Mutating a minibinder against a Companilactobacillus DUF1642 domain-containing protein

The binder covers a mostly helical face of the target, a DUF1642 domain-containing protein from Companilactobacillus. Leucines, isoleucines, valines and a tryptophan form a hydrophobic patch there, bordered by loops and charged side chains. The binder's first helix lies across the patch, and its second runs along one edge.

Target sequence: MSKRQLSIKYKDLVDYVNEQKPEKTLVKILDDSTRQAKDCYNPGSKLWRILEELYTTCLSDNEIIDLVETIIDIYNSNYELEETKHYWKLNMFGIGGNKLYAFKFYLPDRTVGIVSEDDVLTAGKFTRNELTEMLANTDTNLTIDNFDPVEDLDE

Starting binder sequence: MSIISLLIIAFFVIRRLARNGIITKETLEDYFEFMDKVENGELTDEQIKELAEKLLKKMEELESQ

Predicted structure:
């Protein structure tokens, strides 16, 4: 199951929730923040300031509903930040059973290439969005779903 | 709607009222009293849902003025 791709603009919110998470429930995180804001007029709590950076206007009801889903996903670790870079392993093996990885190729109509694990220094790290764009600029039947993100080349 | 979703909505609505300068001290105190009971386990799930919806309706009325 792929995780939700979350815009990097949420990084401060993600970091804040993760700092609280080992000790506090989501409800407790929110309630503590509101109590801090009551006691500190302006600039309010740290969480409220993070939300102000994300939204410069009053949230509509629809924006609140979308944000509810987002903060639940953050708390449950059901997300991946878009700016995270990975090596990208092809879901199939090369000749001889070799693992295959994406790399950046610098031709006008071919921006992605495939290398064997024998040439691991050539493999590149990309965000999901970067690789998706590279595949779109290449005459290929491969899509992002043909690749698995890995942190290390020997995974 | 789940109880967790209702509580998160209430958080954002309270913040919206405060940011717009229309939050009353009474409304904020009612919210905190409700949250204390939730966190202390003093309410059933059905009571939490009913009180959260009542609080949200009251806050909506403030926004309509």
């Amino acid at each position: 199951m792929s995780k939700r791709q979350l815009s990097i603009k949420y990084k401060d919110l993600v970091d804040y929730v993760n700092e609280q998470k080992p000790e506090k429930t989501l409800v407790k995180i929110l309630d503590d923040s509101t109590r801090q804001a009551k006691d500190c007029y302006n600039p309010g709590s740290k969480l409220w300031r993070i939300l102000e950076e994300l939204y410069t206007t009053c949230l509509s009801d629809n924006e609140i509903i979308d944000l509810v889903e987002t903060i639940i996903d953050i708390y449950n670790s059901n997300y991946e930040l878009e700016e995270t870079k990975h090596y990208w392993k092809l879901n199939m093996f090369g000749i001889g059973g070799n693992k295959l990885y994406a790399f950046k190729f610098y031709l006008p109509d071919r921006t992605v290439g495939i290398v064997s694990e024998d040439d691991v220094l050539t493999a590149g790290k990309f965000t999901r969005n970067e690789l998706t764009e590279m595949l779109a600029n290449t005459d290929t039947n491969l899509t992002i779903d043909n690749f698995d993100p890995v942190e290390d080349l020997d995974e | 709607m789940s109880i967790i979703s209702l509580l998160i909505i209430a958080f954002f609505v309270i913040r919206r009222l405060a940011r717009n300068g229309i939050i009353t001290k009474e409304t904020l105190e009612d919210y905190f009293e409700f949250m204390d009971k939730v966190e202390n386990g003093e309410l059933t799930d059905e009571q939490i849902k009913e009180l959260a919806e009542k609080l949200l309706k009251k806050m909506e009325e403030l926004e309509s003025q």

All structures and binding changes here are computed predictions, not measurements. Each round mutates the baseline, the best design so far. Target residues are labelled as such, and all others belong to the binder.

Round 1. The binder with E39Q is predicted to outbind the starting baseline. On the second helix, E39 forms a salt bridge with target K28 but sits close to the negative charge of target D31. The neutral glutamine hydrogen-bonds to that aspartate and rests against target V27 and K28. Relieving the repulsion probably outweighs losing the salt bridge. E39Q is carried forward.

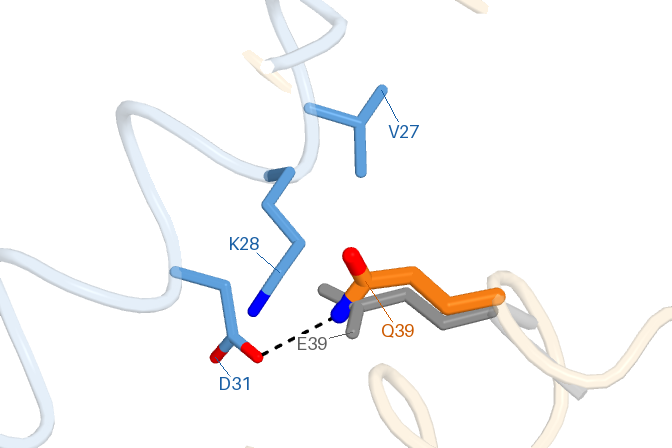
E39Q beside target V27, K28 and D31, with the old side chain gray, the new one orange and target residues blue. In every panel, a dashed line is a polar contact in that particular model; the text follows the consensus of the predictions, so the two can differ.

Round 2. Bearing F11Y, the binder is predicted to bind far less strongly. F11, on the first helix, nestles among target L30, L47, W48 and L51, whereas the variant cannot be placed reliably. The added hydroxyl may be costly to bury among these nonpolar side chains. F11 stays.

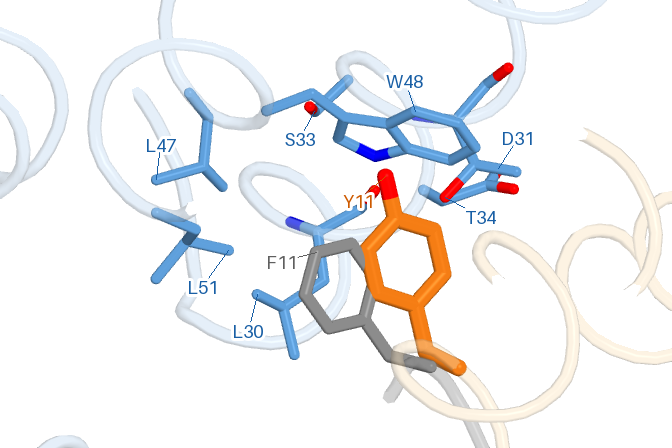
F11Y overlaid on the baseline pose, near target L30, L47, W48 and L51.

Round 3. The R15Y variant is modelled as binding far less tightly than the baseline. R15, on the first helix, lies along target W48 and L51 and pairs with the charge of target E52. Tyrosine gives up that salt bridge, perhaps without compensation in this sequence, though its position is too uncertain to tell. The baseline stands.

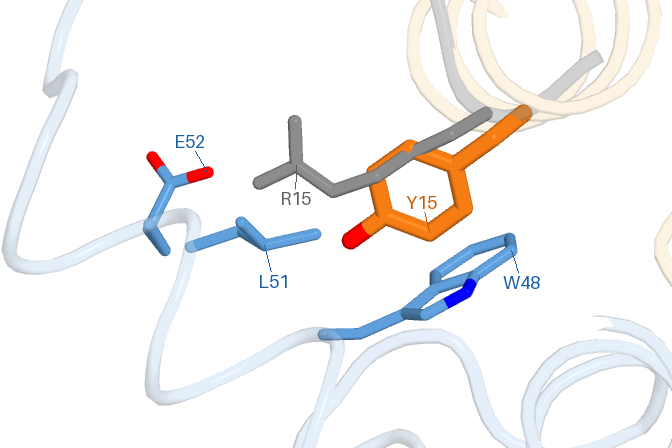
R15Y overlaid on the baseline pose, near target W48, L51 and E52.

Round 4. For F12Y+R15K, the computed effect on binding is strongly unfavorable. F12 occupies a hydrophobic site lined by target L51, L59, I64, L67 and I71, where a hydroxyl may fit poorly. Lysine keeps the charge at position 15 but has less reach toward target E52. No dependable structure emerges, neither mutation can be blamed alone, and both are dropped.

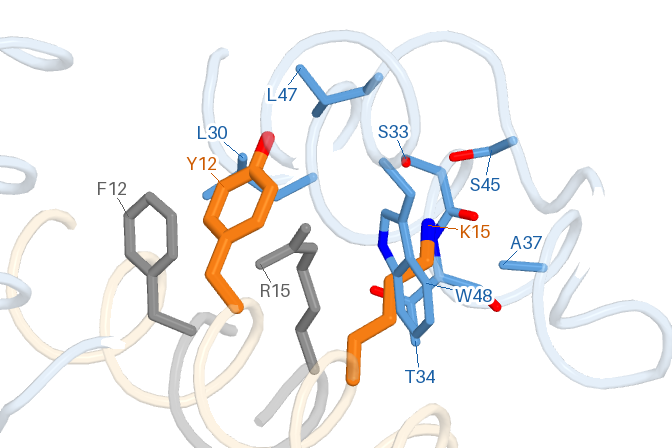
F12Y+R15K overlaid on the baseline pose, with target L30, T34, L47 and W48.

Round 5. Given F11M, binding is expected to be greatly diminished. Methionine is hydrophobic but flexible, and lacks the ring that F11 sets against target L30, L47, W48 and L51. Its placement is unresolved, but together with F11Y the result suggests a need for both aromatic shape and nonpolar character. F11 stays.

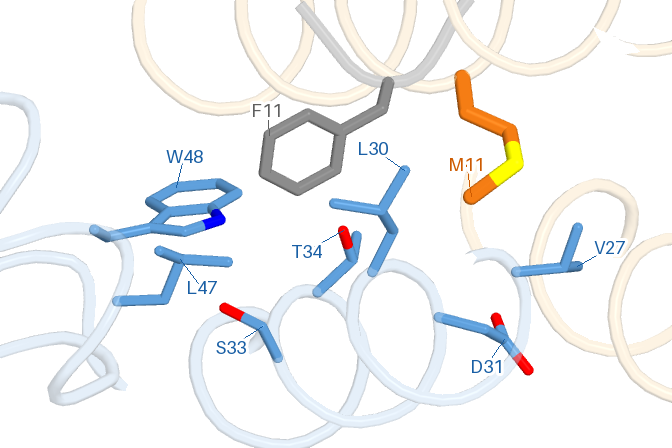
F11M overlaid on the baseline pose, near target L30, L47 and W48.

Round 6. For the binder carrying S5Q+R15Y+R19Y, predicted association is favored over the baseline. S5 only grazes target V68 and I72, while the longer Q5 settles against that valine. Y15 keeps contact with target W48 and L51, reaches target L59, and replaces the salt bridge to target E52 with packing and a hydrogen bond to its backbone.

Y19 also gives up a salt bridge to target E52 and leans on it instead. It keeps the contact with target T57 and the hydrogen bond to the backbone of target T56, and adds target C58. Broader packing may repay the lost charge pairs. Since R15Y alone fared badly, its effect appears to depend on the accompanying mutations. All three are carried forward.

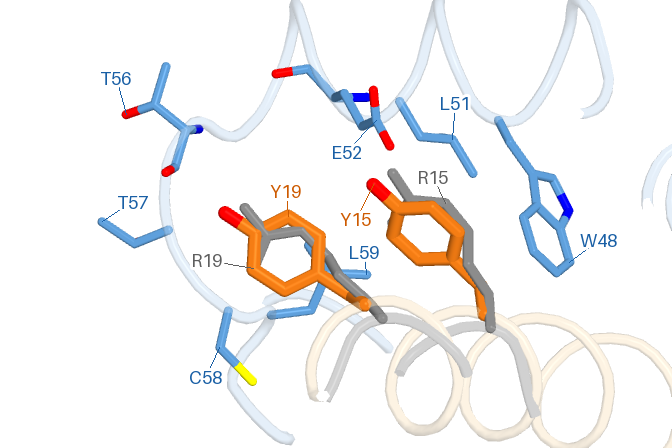
R15Y+R19Y among target W48, L51, E52 and T56 through L59.

Round 7. The binder with R16I+Y19R+F32L is predicted to underperform the baseline by a wide margin. Isoleucine cannot reproduce R16's salt bridge to target D61 or its hydrogen bond to the backbone of target L59. Also gone are the rings of Y19, against target E52, T57 and C58, and F32, against target T34, R35 and K38. The new arrangement is uncertain and the effects are inseparable. None is kept.

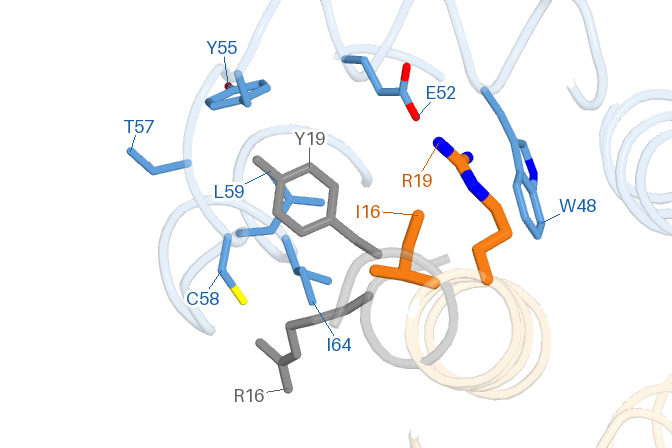
R16I+Y19R overlaid on the baseline pose, near target E52, T57, C58 and L59.

Round 8. Bearing F11Y, the updated binder is predicted to bind far less strongly. F11 still sits among target L30, L47, W48 and L51, and the tyrosine variant again has no trustworthy placement. The changes elsewhere on the helix seem to make a hydroxyl no more welcome, so F11 remains.

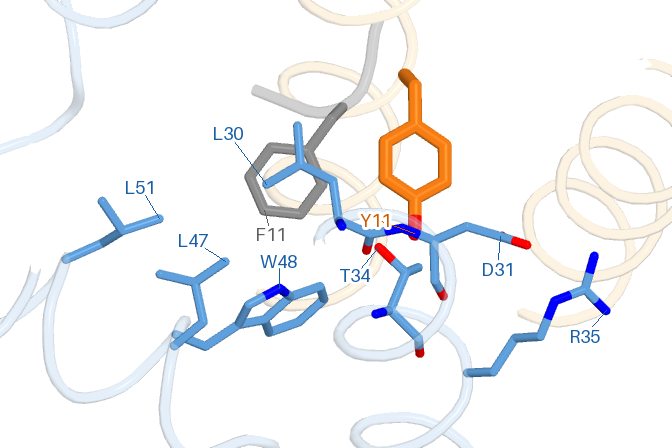
F11Y overlaid on the baseline pose, with target L30, T34, W48 and L51.

Round 9. The I8F variant is modelled as binding far less tightly than the baseline. I8 fits between two target helices, touching target L26 and L30 on one and V68, I71 and I72 on the other. A rigid ring may be too bulky for this space, although its contacts cannot be assigned. I8 stays.

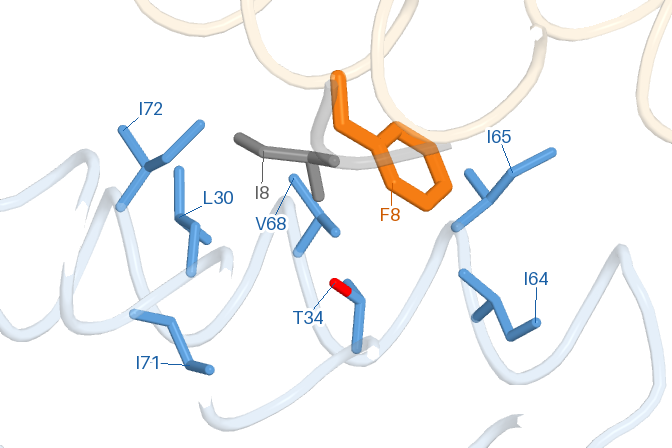
I8F with target L30, V68, I71 and I72.

Round 10. For Y15E+R16N+Y19F, the computed effect on binding is strongly unfavorable. An acid replaces the ring beside target W48 and L51 and may repel target E52. Position 16 loses its charge pairing with target D61, and position 19 loses its hydroxyl near the backbone of target T56. Without a reliable structure, any of these could contribute. The baseline stands.

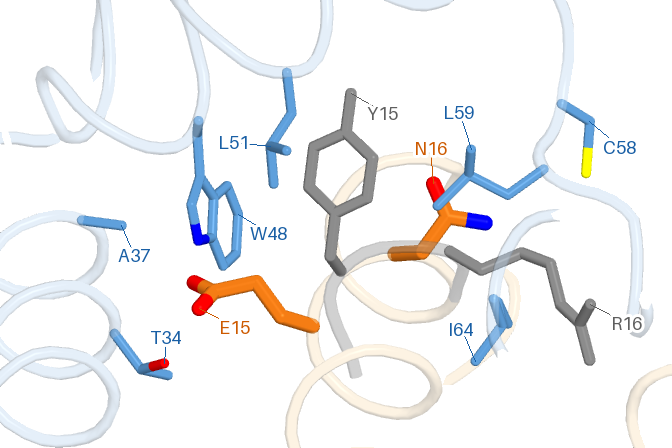
Y15E+R16N overlaid on the baseline pose, near target W48, L51, C58 and L59.

Round 11. Given F12L+Y19R, binding is expected to improve. The smaller L12 keeps target I64 and L67 as neighbors, leaves target L51 and V68, and meets target L59. R19 trades tyrosine's packing for contact with target Y41 and hydrogen bonds to the backbone of target Y55, T56 and T57. Arginine's several donors are well suited to a loop's exposed carbonyls.

Elsewhere, I4 reaches target L26, Q5 hydrogen-bonds to target E69, and Y15 touches target Y41. Packing lapses between L7 and target V27, Y15 and target E52, and R16 and target I64. The helix may be settling differently, and neither mutation earns sole credit. Y15 evidently does not require Y19. Both mutations are carried forward.

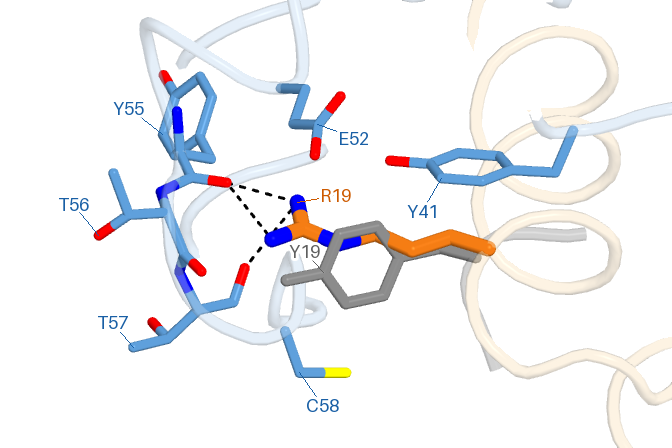
Y19R with target Y41, E52 and Y55 through C58.

Round 12. For the binder carrying L12T+A18T+R19G, predicted association is heavily disfavored relative to the baseline. T12 brings a small polar group to target L59, I64 and L67, while T18 adds bulk where alanine meets target Y41 and W48. Glycine removes the arginine that holds the target loop and may weaken the binder's helix. The complex is too uncertain to separate these causes, and the set is dropped.

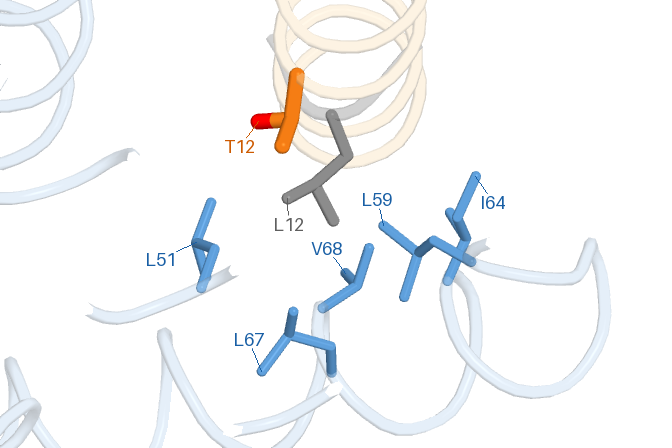
L12T overlaid on the baseline pose, near target L59, I64 and L67.

Round 13. The binder with L12Y is predicted to fall far below the baseline. Leucine touches target L59, I64 and L67, but tyrosine finds no lasting contact. The binder shifts, separating Q5 from target E69, I8 from target L26, and Y15 from target Y41. Since phenylalanine was accommodated earlier, the hydroxyl is a plausible cause, perhaps along with size. L12 stays.

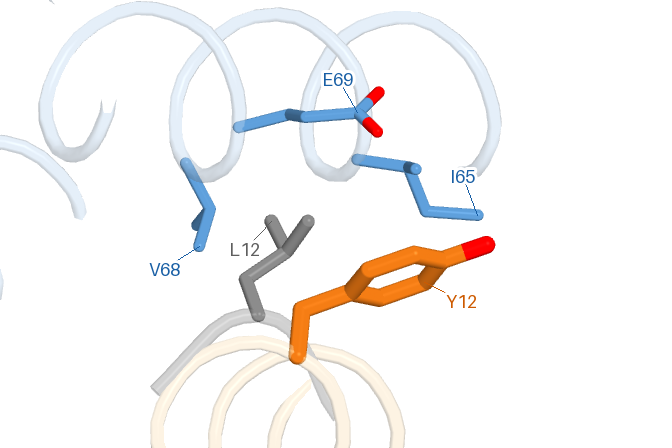
L12Y with the old binder overlaid on the new pose, near target I65, V68 and E69.

Round 14. Bearing L12Y+R19V, the binder is predicted to bind far less strongly. Tyrosine again replaces leucine at the hydrophobic site, and a valine side chain cannot hydrogen-bond to the backbone of target Y55 through T57. No clear binding geometry results. L12Y is damaging by itself, so the cost of R19V is unknown. Both are dropped.

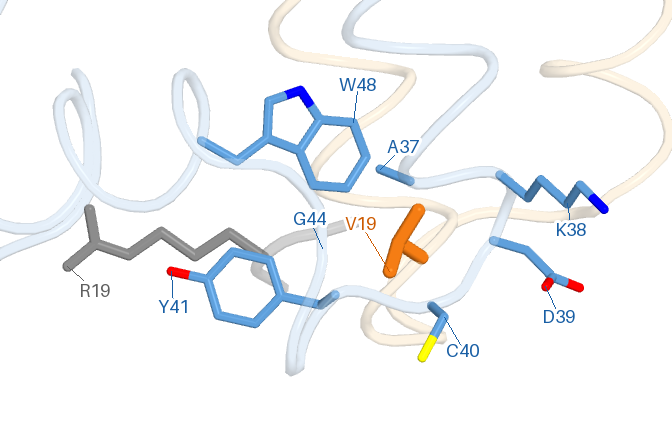
R19V overlaid on the baseline pose, with target K38, D39, Y41 and W48.

Round 15. The Q39N variant is modelled as binding about as tightly as the baseline. The shorter amide keeps the hydrogen bond to target D31 but loses target V27, which L7 now touches. L28 leaves target K38, and D36 no longer lies near the like charge of target D31. Either amide seems adequate, and Q39 is retained.

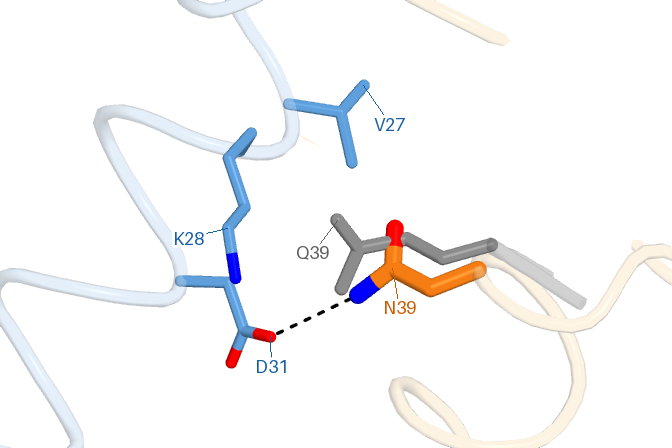
Q39N beside target V27, K28 and D31.

Round 16. For F32A+F34L, the computed effect on binding is strongly unfavorable. Alanine removes the ring that the second helix lays over target T34 and R35. F34 has no persistent target contact, so its mutation might act through the binder's own fold. The variant's placement is unclear, and both phenylalanines stay.

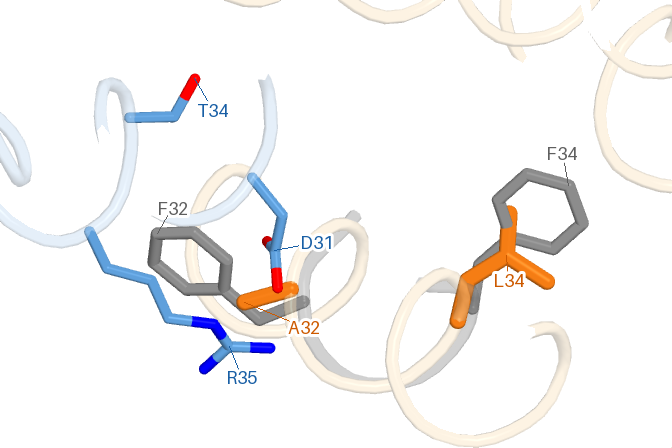
F32A+F34L overlaid on the baseline pose, near target D31, T34 and R35.

Round 17. Given L28N, binding is expected to be greatly diminished. L28, on the second helix, rests against target loop residues K38 and D39, and the variant cannot be positioned with confidence. These edge contacts hardly explain so large a loss, though asparagine's poor helix propensity may contribute. L28 stays.

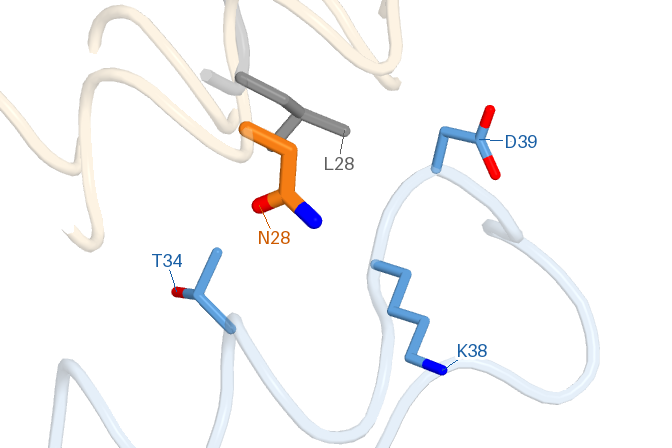
L28N overlaid on the baseline pose, near target T34, K38 and D39.

Round 18. For the binder carrying R16A+L28A+Q39L, predicted association is heavily disfavored relative to the baseline. The mutations remove the charge paired with target D61, shorten the side chain against target K38 and D39, and eliminate the amide bonded to target D31. The losses may add up, but no firm structure shows which dominates. None is kept.

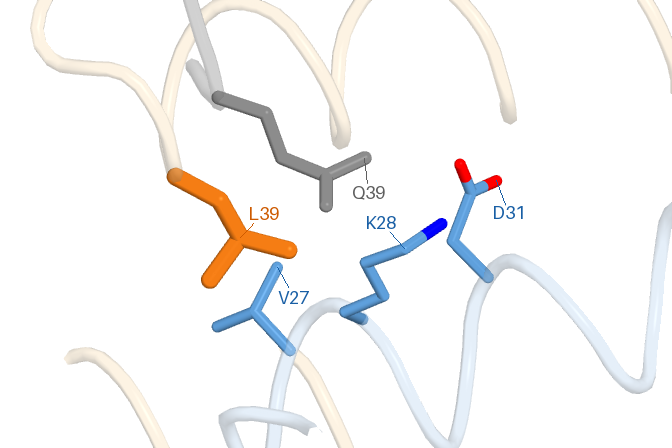
Q39L overlaid on the baseline pose, near target V27, K28 and D31.

Round 19. The binder with I4Q+I8V+M35Q is predicted to underperform the baseline. Q4 keeps target L26 and adds target I72, V8 keeps all of isoleucine's neighbors, and Q35 still meets target D31. Elsewhere, Q5, L7 and L12 gain target I72, V27 and V68 respectively, while I9, L12 and Y15 lose target I64, L59 and Y41. The contacts give no clear explanation, though less hydrophobic surface may be buried. The set is dropped.

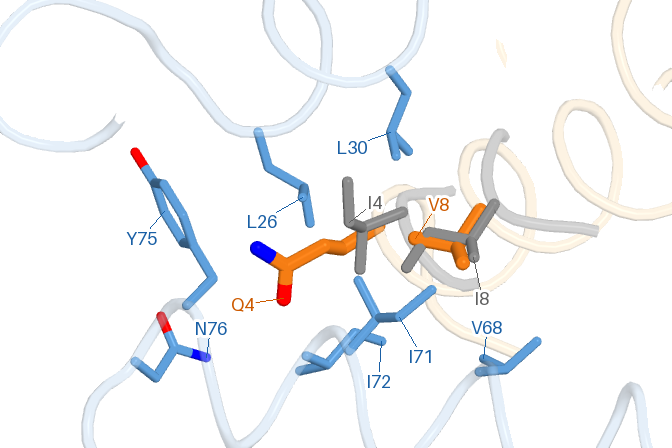
I4Q+I8V among target L26, L30, V68, I71 and I72.

The best design overall comes from round 11 and carries S5Q+F12L+R15Y+E39Q, with position 19 back at arginine. It is predicted to bind far better than the start, through a confidently modelled interface.

Final binder sequence: MSIIQLLIIAFLVIYRLARNGIITKETLEDYFEFMDKVQNGELTDEQIKELAEKLLKKMEELESQ

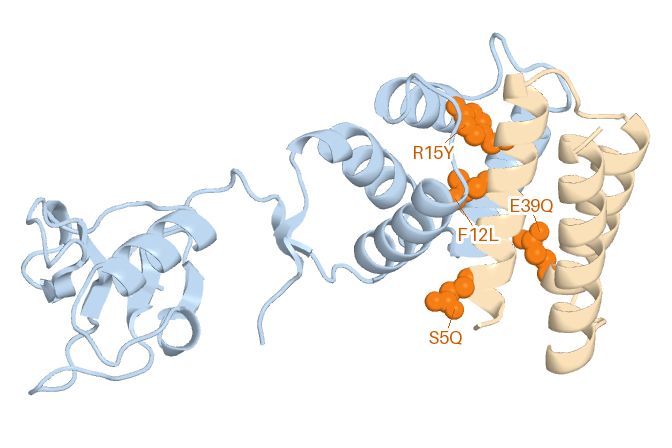
The final complex, with the target pale blue, the binder pale orange and side chains that differ from the start as orange spheres.

Against this target, the predictions favor a first helix with closely fitted nonpolar side chains: isoleucine at 8 between two target helices, phenylalanine at 11 beside target L47 and W48, and leucine at 12 against target L59, I64 and L67. Farther along, they favor Y15 against target W48, R16 paired with target D61, and R19 bonded to the backbone of target Y55 through T57. Support for these three, as for Q5 and for leucine over phenylalanine at 12, comes from combined mutations, and Y15 depends on its context.

On the second helix, the predictions favor keeping L28 and, less certainly, F32 against the target's edge, with a neutral amide at 39 facing target D31. They argue against an acid at 39, tyrosine at 11 or 12, methionine at 11, phenylalanine at 8 and asparagine at 28.